Nanobody edits against an Activator of Hsp90 ATPase homologue

The target was Activator of Hsp90 ATPase homologue 1/2-like C-terminal domain-containing protein.

Target sequence: MATEITIGATVNAPVEVVWEYWTGPEHITQWNSASPDWHTTKAENDLRAGGKFLSRMEAKDGSFGFDFGGVYDEVIPNKLISYTLGDGRKAKITFTDEDEETQITTVFDAENQNSIEMQKSGWQAILDNFKKYTEAN

Starting nanobody, numbered sequentially along the chain: QVQLQESGGGLVQAGGSLRLSCAASGSVSSINGLGWYRQAPGKEREFVAAITSDGSTVYRDSVKGRFTISRDNAKNTVYLQMNSLKPEDTAVYYCAAFVGASQFLIRYWGQGTQVTVSS

Computed backbone of the complex, before any changes:
């Protein structure tokens, strides 16, 4: 049983706006990076149970790129997304409507190769970038 | 949890060659790519070359045709063959490992090896 890591953020936007920005490929390419030296150049999102998602992520210095993707297990509009990565690890994102704000909670399975703190920090940085992007638009 | 050890640096005259090596140890199964960066005094560290585990390569334009990156998967070792060296290639050369962590990569660094190209 994998160790689970929990991250969260409160986004100053209604849940329907948060959902659109979380799921729309044109938005995903804007926020989905852990640090400013990386960017997502392409996103595909078949948002349904059994649908696949894929983001192409590249270092801005041209050194390396990789694909991040998985298969959705459950999609409940404005409330919940869960998915399974290629290595079998799972993630669940919950969206809670809080009066013009949205609480996002993500719980995901830790991998064995990197420390818990490093994984949590990286996933949280992306979530924080999502918050910043959403609140600026 | 990846350690990188560079070797092969030194002093060479312009027009000469050097071959750098970088041995990776630790959690090597998680490495998605290996590469080389360099940093001259007073300048920012810059990308030189990288190679994926399947052998795909990418080079900085200024070294393309002069430098060749290669790897030995059995030894978890990456090499940088540097030919036709110029004084402007003088720098500390750093090995880098790109390690996947779901939706981001972690970049591990070696300690660096000095390359000095004299005229």
């Amino acid at each position: 049983m994998a160790t689970e890591i929990t991250i969260g953020a409160t986004v100053n936007a209604p849940v329907e706006v948060v959902w659109e920005y979380w799921t729309g490929p044109e938005h995903i390419t804007q926020w989905n990076s852990a640090s400013p030296d990386w960017h997502t150049t392409k996103a595909e999102n078949d948002l349904r149970a059994g649908g696949k998602f894929l983001s192409r992520m590249e270092a801005k210095d041209g050194s390396f790129g990789f694909d991040f993707g998985g298969v959705y297990d459950e999609v409940i509009p404005n409330k919940l997304i869960s998915y399974t990565l290629g290595d079998g690890r799972k993630a669940k994102i919950t969206f809670t409507d809080e009066d013009e704000e949205t609480q996002i909670t993500t719980v995901f399975d830790a991998e064995n190769q990197n420390s818990i703190e490093m994984q949590k920090s990286g996933w949280q940085a992306i979530l924080d970038n999502f918050k910043k992007y959403t609140e600026a638009n | 949890q990846v350690q990188l050890q560079e070797s092969g640096g030194g002093l060479v005259q312009a027009g000469g060659s050097l071959r750098l090596s970088c041995a990776a140890s630790g959690s090597v199964s998680s490495i998605n790519g290996l590469g080389w960066y360099r940093q001259a005094p007073g300048k920012e560290r810059e990308f030189v070359a990288a190679i994926t585990s399947d052998g795909s390569t990418v080079y900085r334009d200024s070294v393309k045709g002069r430098f060749t990156i290669s790897r030995d998967n059995a030894k978890n070792t990456v090499y940088l063959q540097m030919n036709s060296l110029k004084p402007e290639d003088t720098a500390v050369y750093y090995c880098a490992a790109f390690v996947g962590a779901s939706q981001f990569l972690i970049r591990y660094w070696g300690q660096g090896t000095q390359v000095t190209v004299s005229s």

All structures and binding outcomes below were predicted by computer, and none was measured.

1. Under I106L, predicted binding to the target was essentially unaffected. In the starting design, the first parent, I106 of CDR3 rested against target N114 and M118. Leucine kept only M118, which binder A101 and F104 now also reached. The methionine seemed to accept either aliphatic isomer, and the edit was not carried forward.

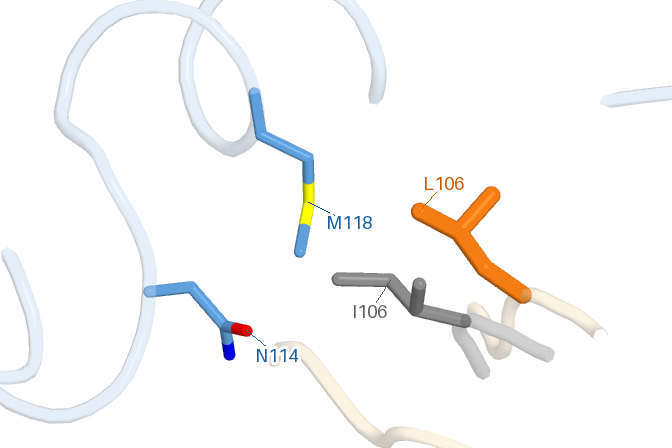
I106L beside target N114 and M118, with the old side chain in gray, the new one in orange and target residues in blue. Each close-up shows one of several predicted models, with close polar atoms joined by dashes; some don't hold up in repeat predictions, and the text doesn't count them.

2. The Q103M substitution reduced predicted affinity for the target. Q103 of CDR3 lay among target M57, F68, W123 and I126, a hydrophobic group that might have been expected to welcome methionine. The mutant could not be placed reliably on the target, so there were no new contacts to explain the loss. The parent kept Q103.

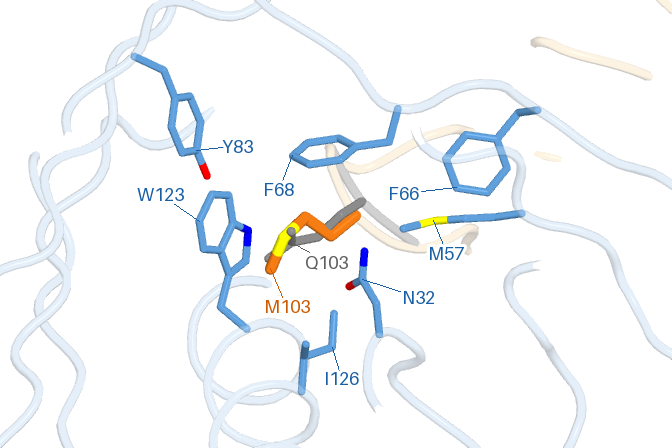
Q103M with nearby target residues, including M57, F68, W123 and I126.

3. The variant combining S102E, F104Y and Y108F, all in CDR3, was predicted to bind far less strongly. In the parent, S102 hydrogen-bonded to target R89 and touched W123, F104 lay against target A34, G122 and W123, and Y108 hydrogen-bonded to target N114. The edits added a charge, brought a hydroxyl to a largely nonpolar patch and removed another hydroxyl. With no dependable model of the complex, none could be singled out, and all were dropped.

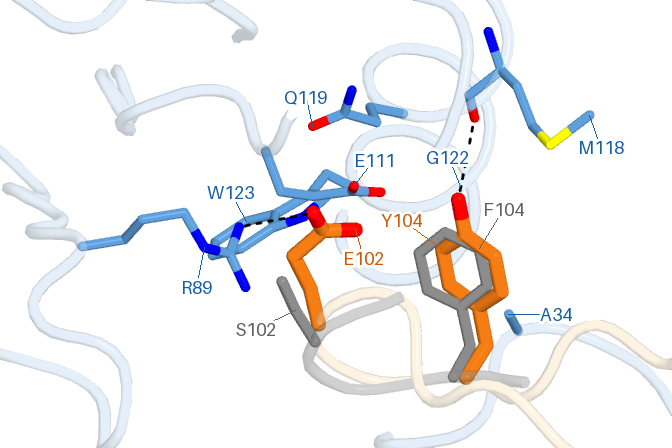
F104Y and S102E with target A34, R89, G122, W123 and their neighbors.

4. The S29K variant was expected to show binding on par with the parent. Serine at this CDR1 position only grazed target Q113, and so did lysine, whose charge apparently found no partner. Elsewhere, binder Y37 settled against target D61 and binder I106 left target N114. The parent was unchanged.

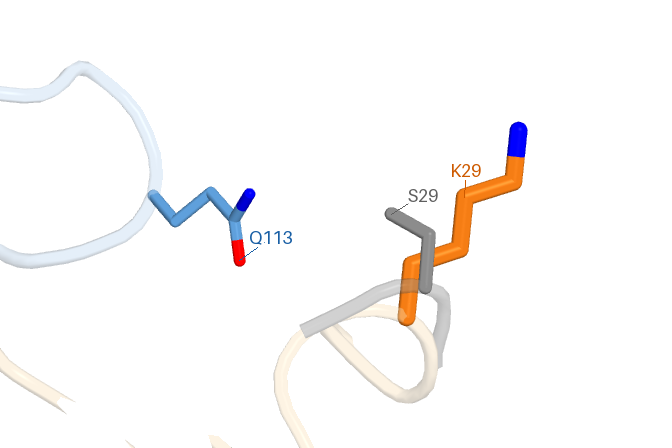
S29K beside target Q113.

5. Under Q103L, computed binding was far worse. Leucine replaced the glutamine that had touched target M57, F68, W123 and I126, and no trustworthy binding arrangement emerged. Together with Q103M, this suggested that hydrophobicity alone did not satisfy the site. The branched leucine may have been harder to fit than the flexible methionine. The edit was discarded.

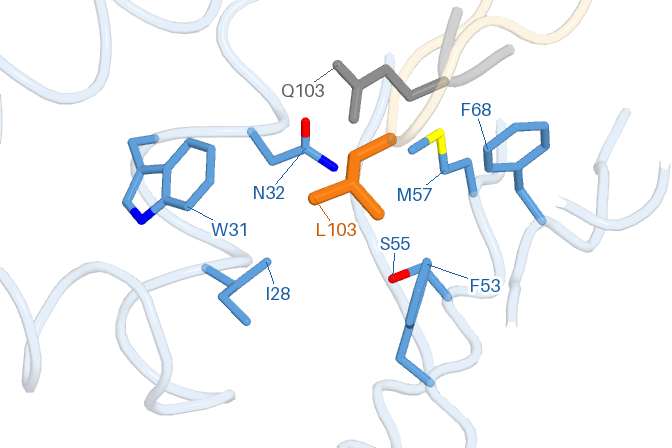
Q103L with target I28, W31, N32, F53, S55, M57 and F68.

6. The Q103P substitution enhanced predicted affinity. Proline gave up target M57 but held F68, W123 and I126. Nearby, binder S102 lost target W123 and exchanged its hydrogen bond to R89 for a backbone one. Binder F104 gained target Q119, and binder G100 lost its backbone hydrogen bond to target N114. Unlike methionine or leucine, proline is compact and restricts the backbone, so it may have favored a loop shape suited to this hydrophobic site. The mutant became the parent.

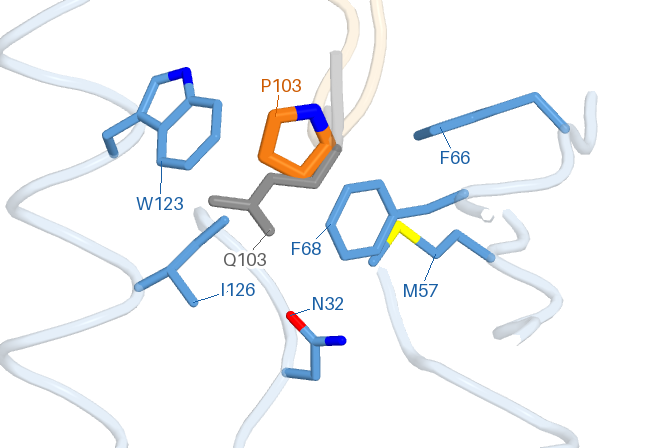
Q103P with surrounding target residues, including M57, F68, W123 and I126.

7. The F98G variant was modelled as binding much less strongly. In the new parent, F98 of CDR3 nestled against target W38 and F64, whereas the mutant had no reliable placement. Glycine removed the ring from an aromatic cluster and probably loosened the base of the loop as well. Either effect could have mattered, and F98 stayed.

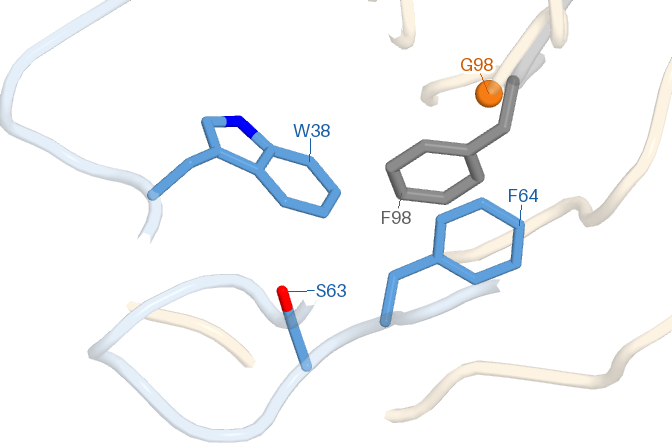
F98G with target W38, S63 and F64.

8. The A101I variant was expected to show weaker binding than the parent. A101 of CDR3 touched target E111, and isoleucine extended to N114 as well. Binder S27 gained a hydrogen bond to the backbone of target Q113, while binder F104 traded target Q119 for W123 and I126. These contacts did not explain the decline, though covering polar residues with a larger hydrocarbon may have been costly. Alanine was retained.

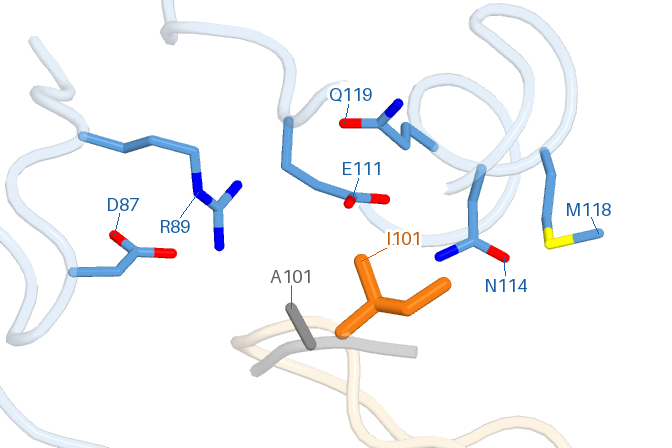
A101I with target D87, R89, E111, N114, M118 and Q119.

9. Under S27T, S102W and L105H together, predicted binding was far worse. S27 of CDR1 had made no consistent contact. In CDR3, S102 had lain against target F66 and F68 with a backbone hydrogen bond to R89, and L105 against target W38, F64 and F66. The mutant's position on the target was uncertain. Crowding by tryptophan and a polar histidine among aromatic rings were both plausible causes, but neither was isolated. None of the edits was kept.

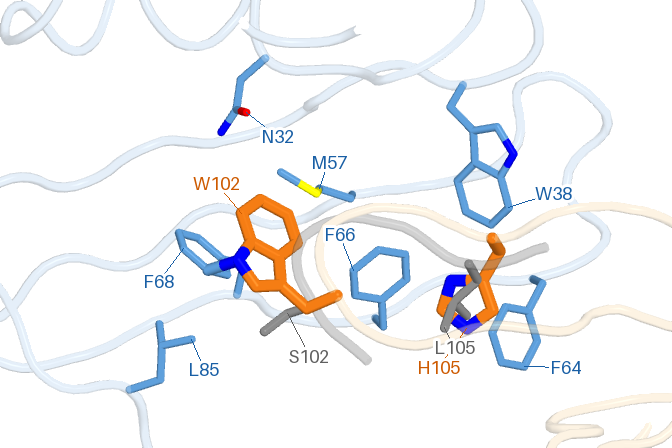
S102W and L105H with target residues including W38, F64, F66 and F68.

10. The F104L substitution was roughly neutral with respect to predicted affinity. F104 of CDR3 covered target A34, M118, Q119 and G122, of which leucine retained Q119 and G122. Binder V99 gained a backbone hydrogen bond to target N114, and binder P103 and I106 picked up target M57 and N114, respectively. However, binder L105 left target W38, and binder R107 lost its salt bridge to target D37. Gains and losses may have cancelled, and the parent kept F104.

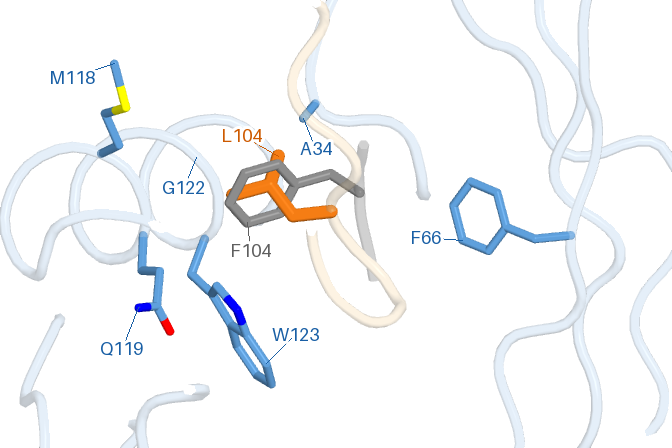
F104L with target A34, F66, M118, Q119, G122 and W123.

11. The G33K variant was computed to bind far less strongly. G33 of CDR1 had only brushed target F64, whereas lysine lay across S63 and F64 and hydrogen-bonded to the S63 backbone. Binder F104 also gained target W123, and binder I106 and Y108 engaged target N114. The added contacts did not account for the result. Fitting a long, charged side chain into the space of a glycine may have carried a steric or desolvation cost. Glycine stayed.

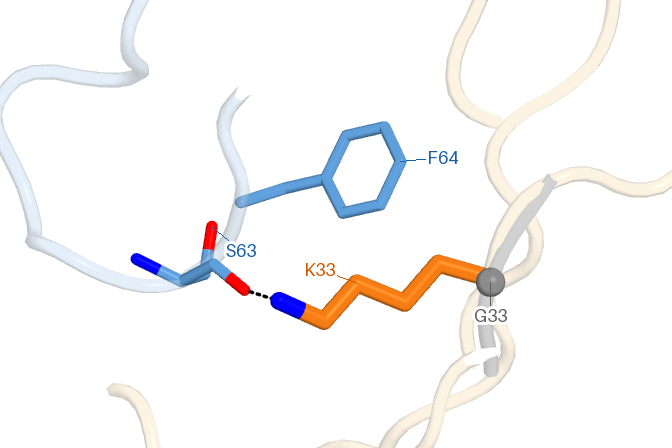
G33K beside target S63 and F64.

12. The S102D variant was expected to show weaker binding than the parent. Serine had touched target F66 and F68 and made a backbone hydrogen bond to R89. Aspartate kept F68 and made its backbone bond to target W123 instead, while binder F104 lost target Q119. No salt bridge to R89 appeared, so the carboxylate was probably left uncompensated beside aromatic rings. The edit was dropped.

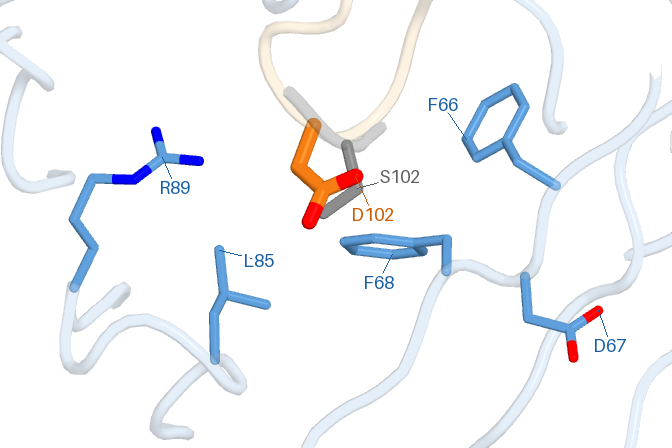
S102D with target F66, D67, F68, L85 and R89.

13. Under S30I, G100V and S102G together, predicted binding was better. In CDR1, I30 touched target Q113 as serine had. In CDR3, G100 had scarcely reached target N114, whereas valine sat against F64 and F66. G102 gave up the backbone bond to target R89 and only skimmed F66, F68 and R89. Binder F104 gained target W123, and binder I106 and Y108 engaged target N114, while target D61 lost its bonds to binder Y37 and R107. Valine's new hydrophobic contact was a plausible contributor, but no edit was tested alone. All three entered the parent.

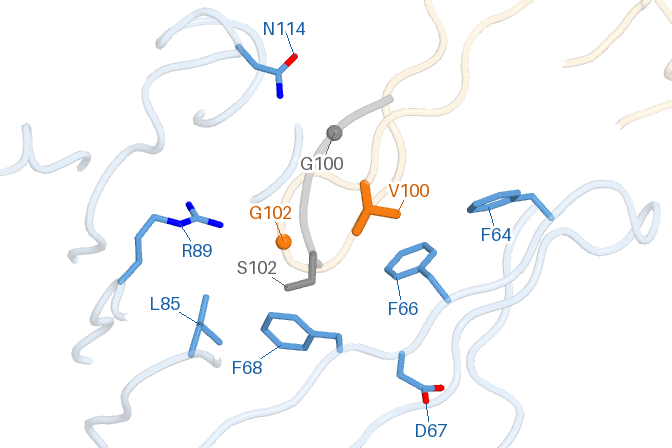
S102G and G100V with target residues including F64, F66, F68, R89 and N114.

14. The I106V substitution was about neutral for modelled affinity. Like leucine earlier, the shorter valine held target M118 and let go of N114. Binder Y37 recovered its hydrogen bond to target D61. An aliphatic contact with the methionine again seemed sufficient, and the parent remained as it was.

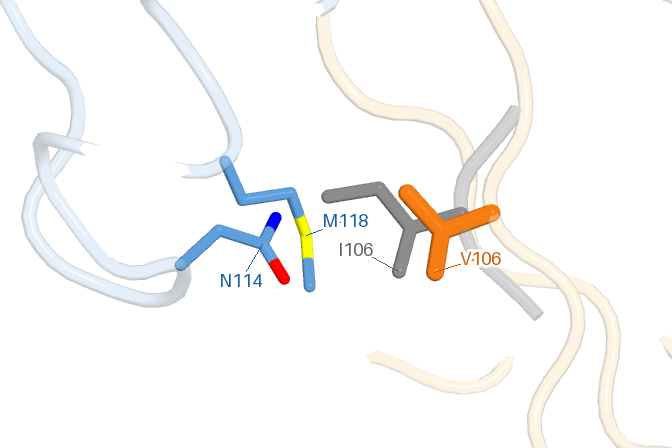
I106V beside target N114 and M118.

15. The I106Y variant was predicted to bind less strongly. Tyrosine also held target M118 without N114, and binder Y108 lost its hydrogen bond to that asparagine. Binder Y37 bonded to target D61, and binder F98 reached target S63. Since leucine and valine had the same direct contact without penalty, the bulkier, hydroxyl-bearing ring was probably a poorer fit. Isoleucine was retained.

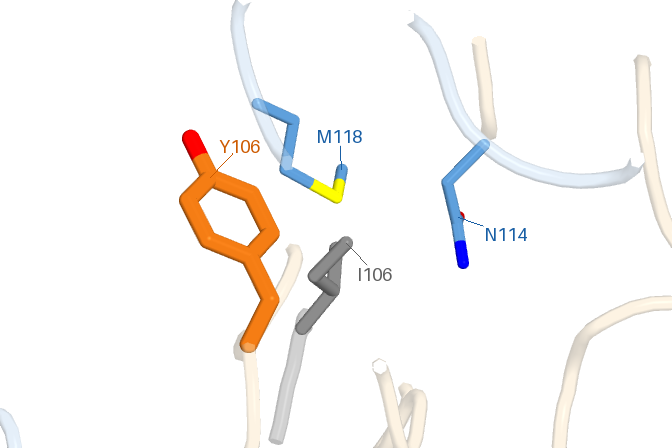
I106Y beside target N114 and M118.

16. The A50D variant was expected to show much weaker binding than the parent. A50 of CDR2 had made only glancing contact with target S63. In the mutant the nanobody shifted, and aspartate hydrogen-bonded to target S115 and touched M118. Binder V58, V100 and L105 lost target S63, F64 and F66, respectively. The original arrangement may have been unable to accommodate a negative charge near the target loop carrying D61. The edit was discarded.

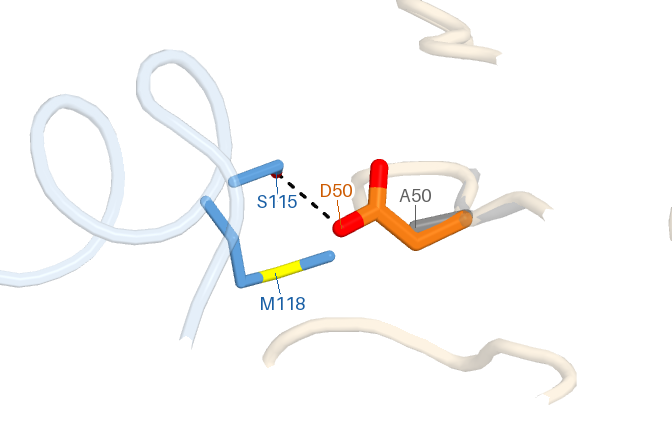
A50D with target S115 and M118, the old binder laid onto the new pose.

17. Under L105A, predicted binding was better. L105 of CDR3 had contacted target W38, F64 and F66, and alanine kept W38 and F66. Binder Y37 regained its hydrogen bond to target D61, and binder F98 and A101 reached target S63 and M118, respectively. Binder I106 and Y108 both released target N114. With binder V100 already against F64 and F66, the smaller side chain may have let the loop settle more comfortably. The edit was carried forward.

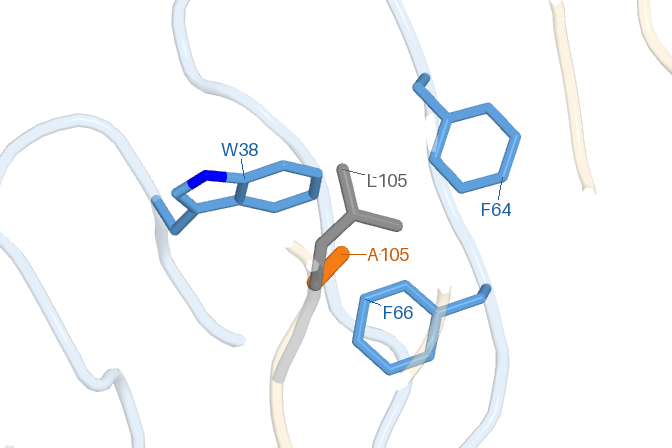
L105A with target W38, F64 and F66.

The best design carried S30I, G100V, S102G, Q103P and L105A. It was predicted to bind far better than the starting nanobody, and its interface was modelled with confidence.

Final sequence: QVQLQESGGGLVQAGGSLRLSCAASGSVSIINGLGWYRQAPGKEREFVAAITSDGSTVYRDSVKGRFTISRDNAKNTVYLQMNSLKPEDTAVYYCAAFVVAGPFAIRYWGQGTQVTVSS

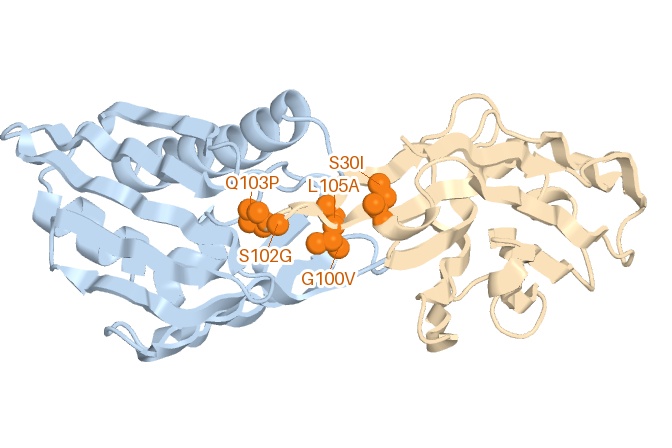
The whole final complex, with the target in pale blue, the binder in pale orange and side chains that differ from the start as orange spheres.

The predictions favored a CDR3 that met the target's aromatic surface with mostly compact, nonpolar side chains. Binder P103 lay against target F68, W123 and I126, and binder A105 against target W38 and F66. Each helped as a single edit, although A105 was tested only with V100 present. Binder V100, against target F64 and F66, was supported only as part of a set with I30 and G102. Binder F98, beside target F64, appeared to need a substantial side chain, though only glycine was tried. Along the target helix bearing M118 and G122, binder position 104 accepted phenylalanine or leucine, and position 106 accepted isoleucine, leucine or valine.

Around this core, binder Y37 hydrogen-bonded to target D61 and S63, and binder R107 formed salt bridges with target D37 and D61. Binder N32, F47 and V58 lined the target loop from D61 to F64. None of these binder positions was edited, so their importance remained untested. Contacts with target N114 appeared dispensable.

The predictions argued against lysine at binder position 33, aspartate at 50 or 102, glycine at 98, isoleucine at 101, methionine or leucine at 103, and tyrosine at 106. Overall, they favored keeping positions 33, 50, 101 and 102 small and uncharged, and suggested that the fit of the loop mattered more than adding contacts.